The target was a DUF5069 domain-containing protein from an unclassified member of the Cyanobacteriota, and the sequence used here may be just one domain of it. The binder was a nanobody of 116 residues.

Target sequence: MSPTSPREGTETVAGIGWMARMIDKARLDAQGELAQFDLVYPCPMDRRLLEQLGIDGPAFQQVVLANETDEAIVAELQSRNLLPA

Starting nanobody: QVQLQESGGGLVQAGGSLRLSCAASGNISIFYRVGWYRQAPGKEREFVAGIEVIRTKYADSVKGRFTISRDNAKNTVYLQMNSLKPEDTAVYYCAAAGFDDEDTYWGQGTQVTVSS

Folding the sequences together gives this model.
Amino acid sequence: MSPTSPREGTETVAGIGWMARMIDKARLDAQGELAQFDLVYPCPMDRRLLEQLGIDGPAFQQVVLANETDEAIVAELQSRNLLPA
Amino acid sequence: QVQLQESGGGLVQAGGSLRLSCAASGNISIFYRVGWYRQAPGKEREFVAGIEVIRTKYADSVKGRFTISRDNAKNTVYLQMNSLKPEDTAVYYCAAAGFDDEDTYWGQGTQVTVSS
């Protein structure tokens, strides 16, 4: 399937803004497909969210790649005590 | 441009309660931090309470008495103020910081006056 652009920064995952967009950016970046959208991972906005989650860009990307759905990503972050249960 | 509007201030007797509201013109979920600050006459503006992505923070002087919360559906952040004291008298400001590099957005403030 052809890649689609990352979701908008206003779309939430687990009630968290920017999270949907950062998930998509991490996945596209790992596939070498993010630059076509004139985007980089992590950008300054990603870094702000990563800091508040307590995880760095590469580690967050690994969580994203290991989990096919937003729900699974949230569950993994919760298991690491980076998001509340 | 996002606009913030505070409401809910007023005159209240010591020991009383007020709930402040901060309504945003845009989606508040795009802010990594929304908070309340206050400024009494002749004093510097000070932090009161803040809500971040997953954490809430409180100034020591208000812990246990004030509660910050967020209602994303209403684009509103609340400050529930209980057990009010005369020293809580101030203009209360809502402030928000977005995930982008833009400056902090401030409301115009709402006066809270606590009489003894």
């Amino acid at each position: 399937m052809s890649p689609t652009s990352p979701r908008e920064g206003t779309e939430t995952v687990a009630g968290i803004g920017w999270m949907a967009r950062m998930i998509d950016k991490a996945r596209l970046d790992a596939q070498g497909e993010l630059a076509q959208f004139d985007l980089v991972y992590p950008c300054p906005m990603d870094r702000r969210l990563l800091e508040q989650l307590g995880i760095d860009g590469p580690a967050f990307q690994q969580v994203v790649l290991a989990n096919e759905t937003d729900e699974a990503i949230v569950a993994e972050l919760q298991s690491r005590n980076l998001l509340p249960a | 441009q996002v606009q913030l509007q505070e409401s809910g201030g007023g005159l209240v007797q010591a020991g009383g309660s007020l709930r402040l509201s901060c309504a945003a013109s845009g989606n508040i979920s795009i802010f990594y931090r929304v908070g309340w600050y206050r400024q009494a006459p002749g004093k510097e503006r000070e932090f009161v309470a803040g809500i971040e992505v997953i954490r809430t923070k409180y100034a020591d002087s208000v812990k246990g008495r004030f509660t910050i919360s967020r209602d994303n559906a209403k684009n509103t952040v609340y400050l529930q103020m209980n057990s009010l004291k005369p020293e809580d008298t101030a203009v209360y400001y809502c402030a928000a910081a977005g995930f982008d590099d833009e400056d902090t957005y401030w409301g115009q403030g709402t006066q809270v006056t606590v009489s003894s």

The site combined a helical stretch of the target, from Met45 to Leu53, with nearby loops that included Thr10, Ile16 and Trp18. At the start, the nanobody's Ile30 and Tyr32 (CDR1) lay against target Thr10 and the Arg48/Gln52 pair, respectively. Its Glu52 and Val53 (CDR2) gathered around target Gln52, and its Phe99 (CDR3) rested on target Trp18 and Leu49. Numbers run sequentially along each chain rather than following an antibody scheme.

All structures and binding outcomes here were computed, not measured. A script chose the substitutions, and each mutant was built from and compared with the reference, meaning the best design up to that point.

Our calculations indicated that F99L disfavored complex formation with the target. The binder's Phe99 had covered target Trp18 and Leu49 while its backbone hydrogen-bonded to Arg48, but the leucine mutant could not be placed reliably. Leucine is hydrophobic too, so the patch probably needed the breadth of an aromatic ring. Phe99 stayed.

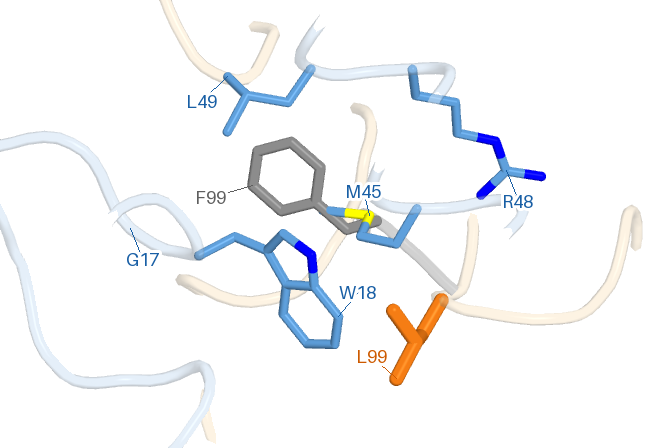
F99L beside target Gly17, Trp18, Met45, Arg48 and Leu49, with the old side chain in gray, the new one in orange and target residues in blue. In every panel, a dashed line is a polar contact in that particular model; a bond that most other predictions lack is treated as absent in the text.

With G98Q, predicted binding stayed about where it was. Glycine and glutamine at this CDR3 position both hydrogen-bonded to target Arg48 through the backbone, which may be why the side chain mattered little. The binder's Asp101 gained a backbone hydrogen bond to Arg48 without evident benefit, and the reference was kept.

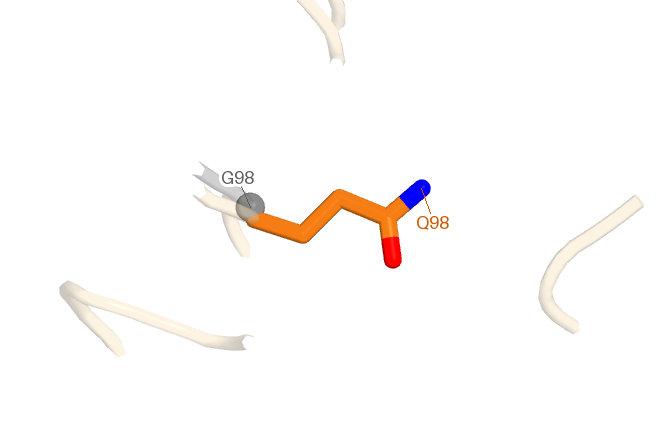
A close-up of G98Q, with no target residue near enough to be drawn.

In terms of predicted binding, the Y32D/F99T mutant was impaired. The binder's Tyr32 had leaned on target Arg48 and Gln52, with a backbone hydrogen bond to the latter, and Phe99 had covered Trp18 and Leu49. With small polar residues replacing both rings, no dependable binding mode emerged. Given F99L, losing the phenylalanine was a plausible cause, though the aspartate's share was unknown. Neither was kept.

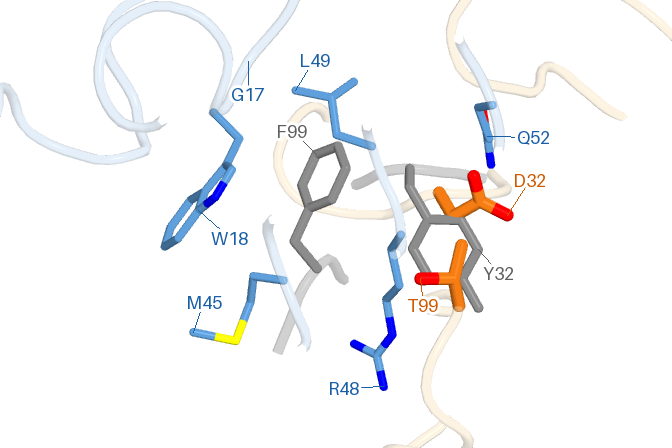
Y32D and F99T laid onto the earlier design's pose, near target Trp18, Arg48, Leu49 and Gln52.

Carrying I30V and D101N, the binder formed a modelled interaction that roughly matched that of the reference. Valine sat against target Thr10 as isoleucine had, and asparagine only grazed target Arg48, as aspartate had. These conservative changes left the contacts intact, and the reference stood.

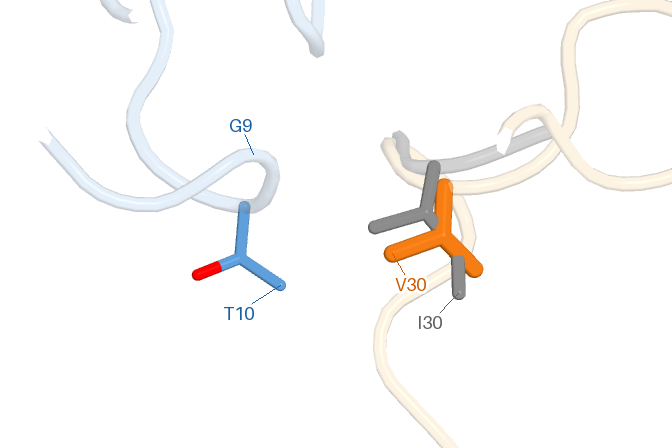
I30V next to target Gly9 and Thr10.

The calculations indicated that D100E favored complex formation. In CDR3, Asp100 had only brushed target Met45 and Arg48, whereas glutamate settled against target Trp18. The charge was the same, so the benefit likely came from the extra methylene, which could let the side chain reach the indole ring. This mutant became the reference.

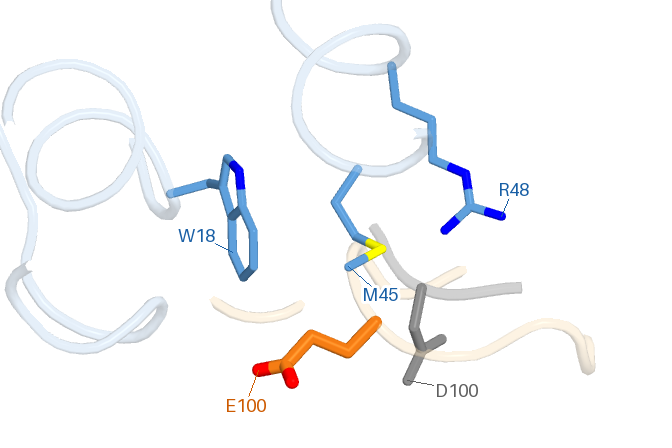
D100E among target Trp18, Met45 and Arg48.

With Y32T, I54Y and R55S together, predicted binding fell sharply. Besides Tyr32's hold on target Arg48 and Gln52, this disturbed CDR2, where Ile54 had touched target Leu53, Leu83 and Pro84, and Arg55 had hydrogen-bonded to the backbone of Gln52. The mutant's position on the target was too uncertain to interpret, and no single substitution could be blamed. All were discarded.

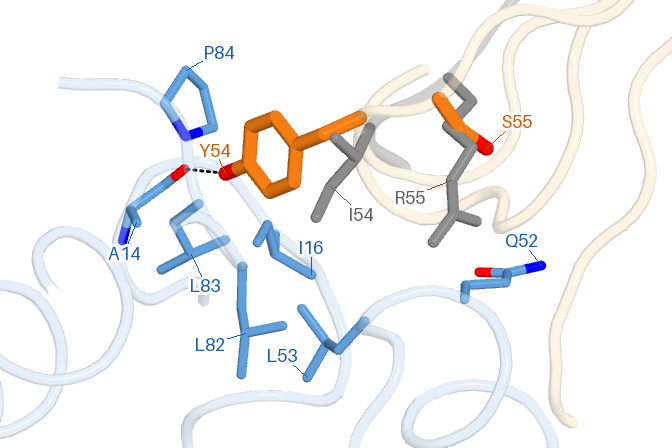
I54Y and R55S near target Ile16, Gln52, Leu53, Leu83 and Pro84.

As for computed binding, the E52I/D101E mutant was improved. The binder's Ile52 lay against target Gln52, as its glutamate had, while Glu101 lost the faint contact that aspartate had made with target Arg48. Elsewhere, binder Ser29 traded a hydrogen bond to the Thr10 backbone for a backbone-to-backbone one with Gly17, Ile54 met Ile16, and Glu100 reached Met45. Binder Tyr32 and Val53 lost their backbone hydrogen bonds to Gln52.

An uncharged side chain may be easier to bury against Gln52, but the gain could not be assigned to either substitution. Both were carried forward.

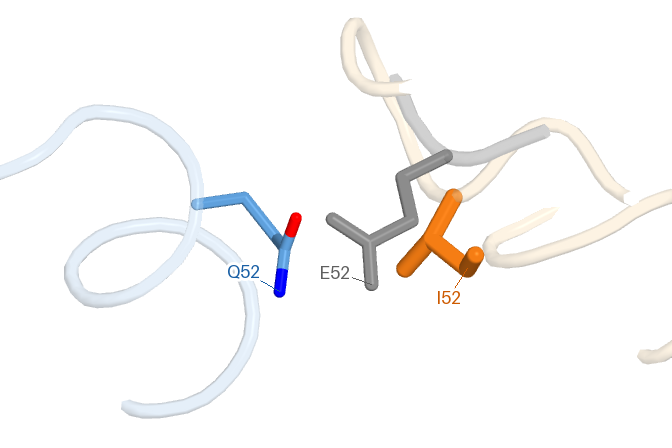
E52I against target Gln52.

Carrying I30Q, the binder was predicted to interact far more weakly than the reference. Isoleucine had rested firmly on target Thr10, but glutamine only skimmed Gly9 and Thr10. Its long, polar side chain seemed a poor fit for a spot that had accepted the more compact valine. The binder's Asn27 picked up Thr10, and Arg55 and Gly98 gained hydrogen bonds to Gln52 and Arg48, respectively, yet these did not compensate. Ile30 stayed.

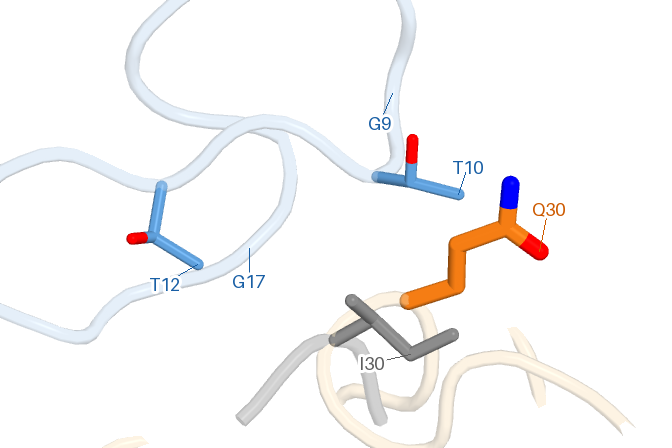
I30Q beside target Gly9, Thr10, Thr12 and Gly17.

Our calculations indicated that R55S, on its own, strongly disfavored complex formation. The binder's Arg55 had both lain along target Gln52 and hydrogen-bonded to its backbone, and without it the complex had no well-defined arrangement. Serine was probably too short to do either job. This substitution may also have contributed to the earlier triple mutant's result. Arginine was retained.

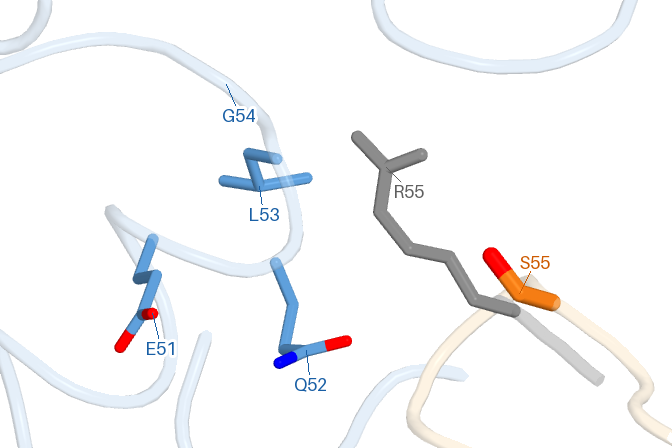
R55S near target Glu51, Gln52, Leu53 and Gly54.

With S29N, Y32F and F99V, predicted binding dropped steeply. In the reference, binder Ser29 paired backbones with target Gly17, Tyr32 leaned on Arg48, and Phe99 spanned Gly17, Trp18, Met45 and Leu49. The mutant found no convincing placement. Removing the ring at position 99 was again a likely factor, although the other substitutions could also have hurt. None was adopted.

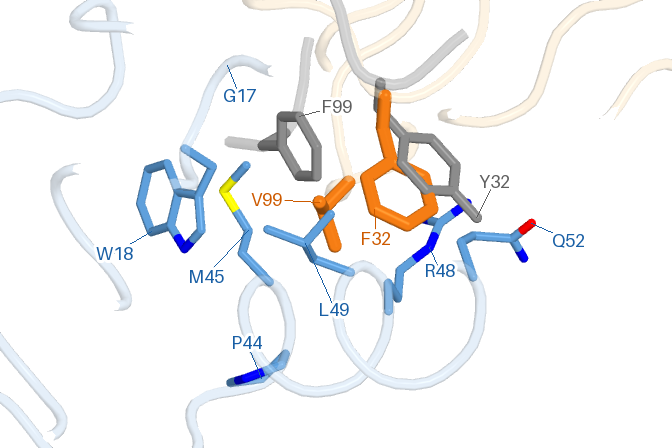
Y32F and F99V with target Gly17, Trp18, Met45, Arg48, Leu49 and Gln52.

In terms of modelled binding, the I52R/E100I mutant was severely impaired. The binder's Ile52 had contacted target Gln52, and Glu100 had contacted Trp18 and Met45, but the mutant's own contacts could not be established. Arginine may have been too bulky, or branched isoleucine may have lacked glutamate's reach. The pair did not distinguish these explanations and was dropped.

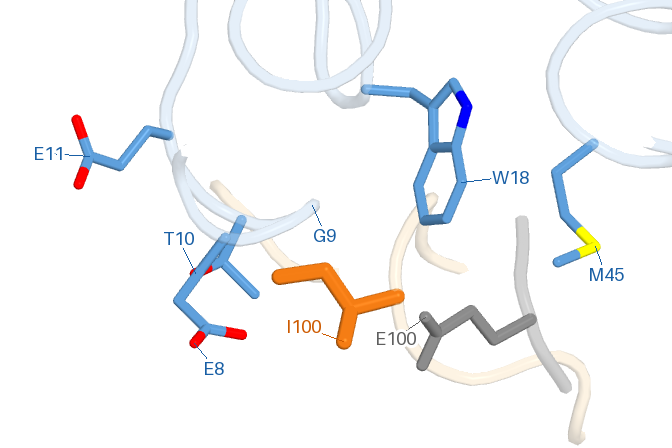
E100I laid onto the earlier design's pose, near target Thr10, Trp18 and Met45.

Carrying S29A and Y32E, the binder formed a predicted interaction stronger than that of the reference. Its Ala29 preserved the backbone pairing with target Gly17 and also nestled against Gly15, where the absence of a side chain suits the close approach of a methyl group. Its Glu32 lay along target Arg48, as tyrosine had, and added a salt bridge.

There were apparent costs, as binder Arg33 came near the like-charged Arg48 and Phe99 lost touch with Met45. Both substitutions made chemical sense, though this mutant could not apportion the credit, and both entered the reference.

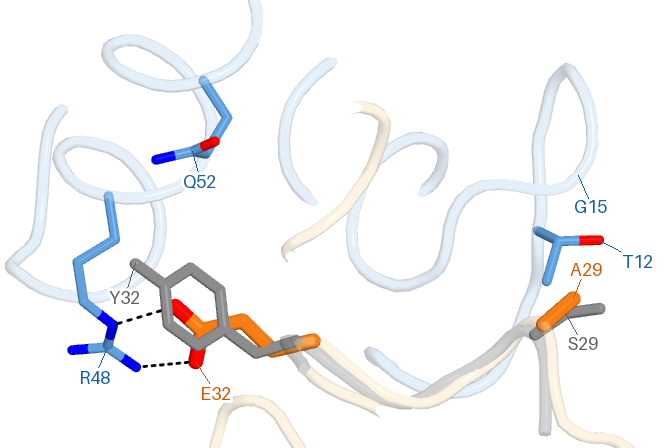
S29A and Y32E with target Thr12, Gly15, Arg48 and Gln52.

The calculations indicated that A29T strongly disfavored complex formation. Alanine had fitted against target Gly15 while pairing backbones with Gly17, and the threonine mutant could not be positioned with any certainty. Since serine had been tolerated here, the hydroxyl was an unlikely culprit. More probably, the branched side chain crowded the target loop. Ala29 stayed.

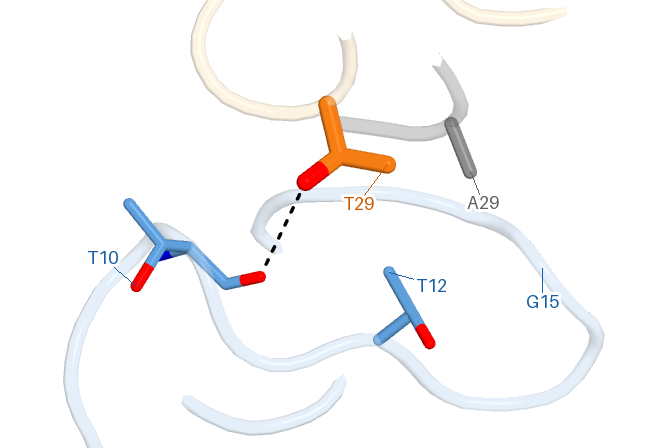
A29T beside target Thr10, Thr12 and Gly15.

With I30S, A97R and T104P, predicted binding went up. The binder's Ser30 maintained the contact with target Thr10, suggesting that this position could do without a hydrophobic side chain. In CDR3, Ala97 had made no lasting target contact, and Arg97 now sat near target Arg48, a normally repulsive pairing. Position 104 stayed clear of the target as either threonine or proline. Binder Phe99 regained Met45, Arg33 moved away from Arg48, and Val53 lost Ile16.

These contacts did not readily explain the gain, which might have come from a change in loop shape. All three substitutions were carried forward.

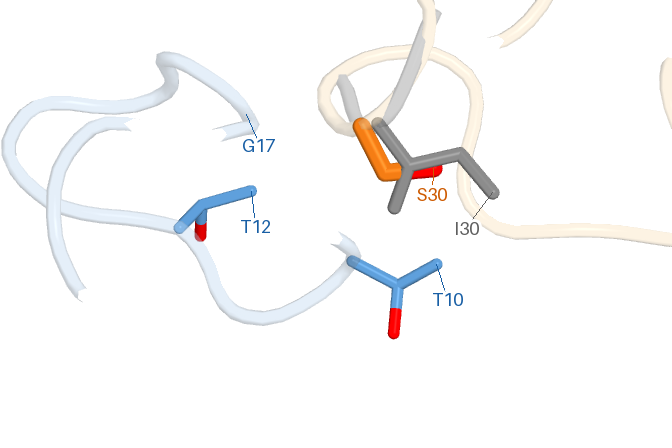
I30S near target Thr10, Thr12 and Gly17.

As for computed binding, the I54F/F99W mutant was essentially unchanged. The binder's Phe54 extended beyond target Ile16 to Leu53, Leu83 and Pro84. Its Trp99 kept phenylalanine's contacts, also pressed against Arg48, and hydrogen-bonded to the Gly17 backbone. Meanwhile, binder Ile52 lost Gln52, and Val53 exchanged Leu49 for Ile16. The larger rings seemed to fit, but their gains may have been offset by these shifts. The reference was kept.

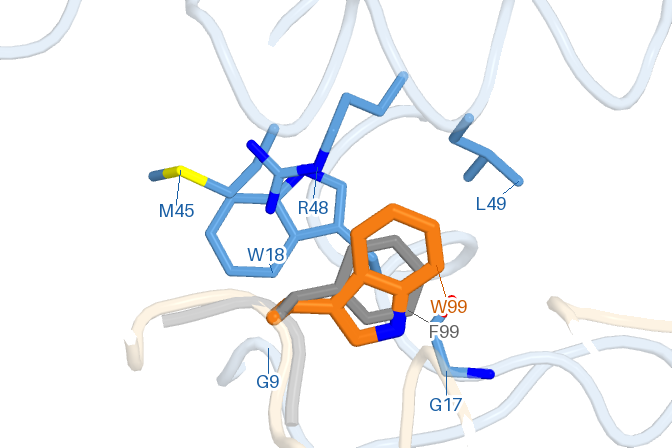
F99W among target Gly17, Trp18, Met45, Arg48 and Leu49.

Carrying R97G, the binder was predicted to interact much more weakly than the reference. Its Arg97 had offered only a like charge near target Arg48, yet the glycine mutant had no trustworthy docked arrangement, so contacts did not account for the result. Alanine had served here earlier, which suggested that glycine might make the base of CDR3 too flexible. The result therefore did not show that a positive charge was needed. Arg97 stayed.

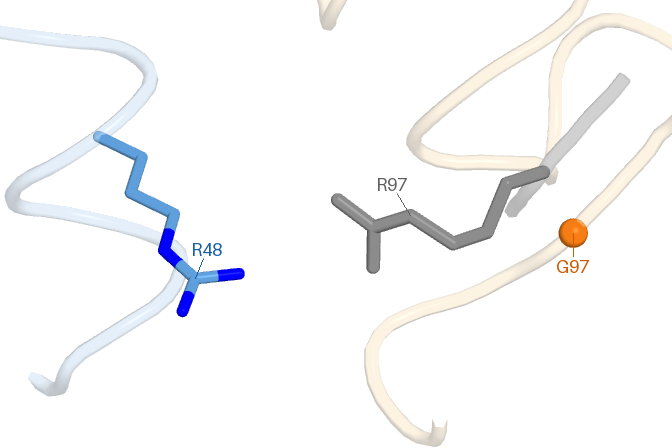
R97G next to target Arg48.

Our calculations indicated that the reversion E32Y strongly disfavored complex formation. The binder's tyrosine still lay against target Arg48, but the salt bridge was gone, and added contacts from Phe99 to Arg48 and Glu100 to Met45 did not make up for it. This isolated the value of glutamate in this background. Tyrosine had been workable in earlier designs, so the negative charge may have mattered especially with binder Arg97 now close to Arg48. Glu32 was retained.

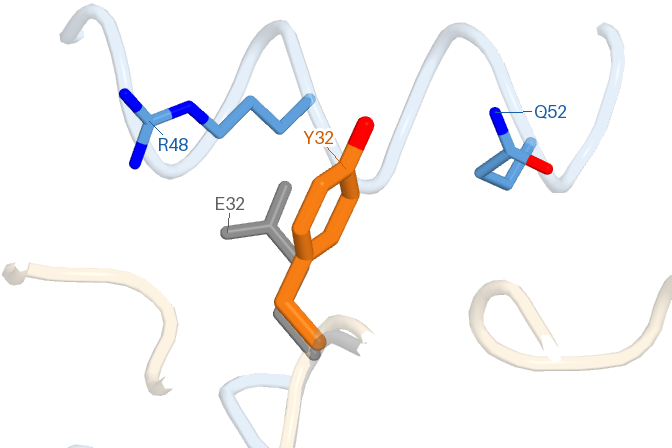
E32Y beside target Arg48 and Gln52.

The best design overall was thus the reference established by I30S/A97R/T104P. It differed from the starting nanobody by S29A, I30S, Y32E, E52I, A97R, D100E, D101E and T104P. Its predicted binding was far better than the start's, and its interface was modelled with confidence.

Final nanobody: QVQLQESGGGLVQAGGSLRLSCAASGNIASFERVGWYRQAPGKEREFVAGIIVIRTKYADSVKGRFTISRDNAKNTVYLQMNSLKPEDTAVYYCAARGFEEEDPYWGQGTQVTVSS

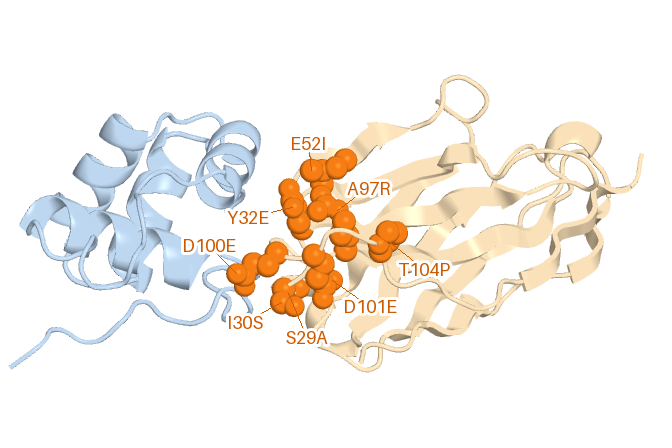
The whole final complex, with the target in pale blue, the binder in pale orange and the side chains that differ from the start as orange spheres.

Taken together, the predictions favored an aromatic residue at binder position 99, covering target Gly17, Trp18, Met45 and Leu49. Phenylalanine served, and tryptophan was tolerated alongside I54F. Next to it, glutamate was preferred to aspartate at position 100, apparently for its reach to Trp18. Along the target helix, they favored glutamate at binder position 32 to pair with Arg48, and arginine at 55 to reach the backbone of Gln52. Hydrophobic residues at 52 to 54 completed that side, against Gln52, Leu49 and Ile16, although their individual contributions were not isolated.

Against the target loop from Thr10 to Gly17, the predictions favored compact side chains: alanine or serine at binder position 29, and serine, valine or isoleucine at 30. They argued against threonine at 29, glutamine at 30, serine at 55, glycine at 97, and smaller, nonaromatic residues at 99.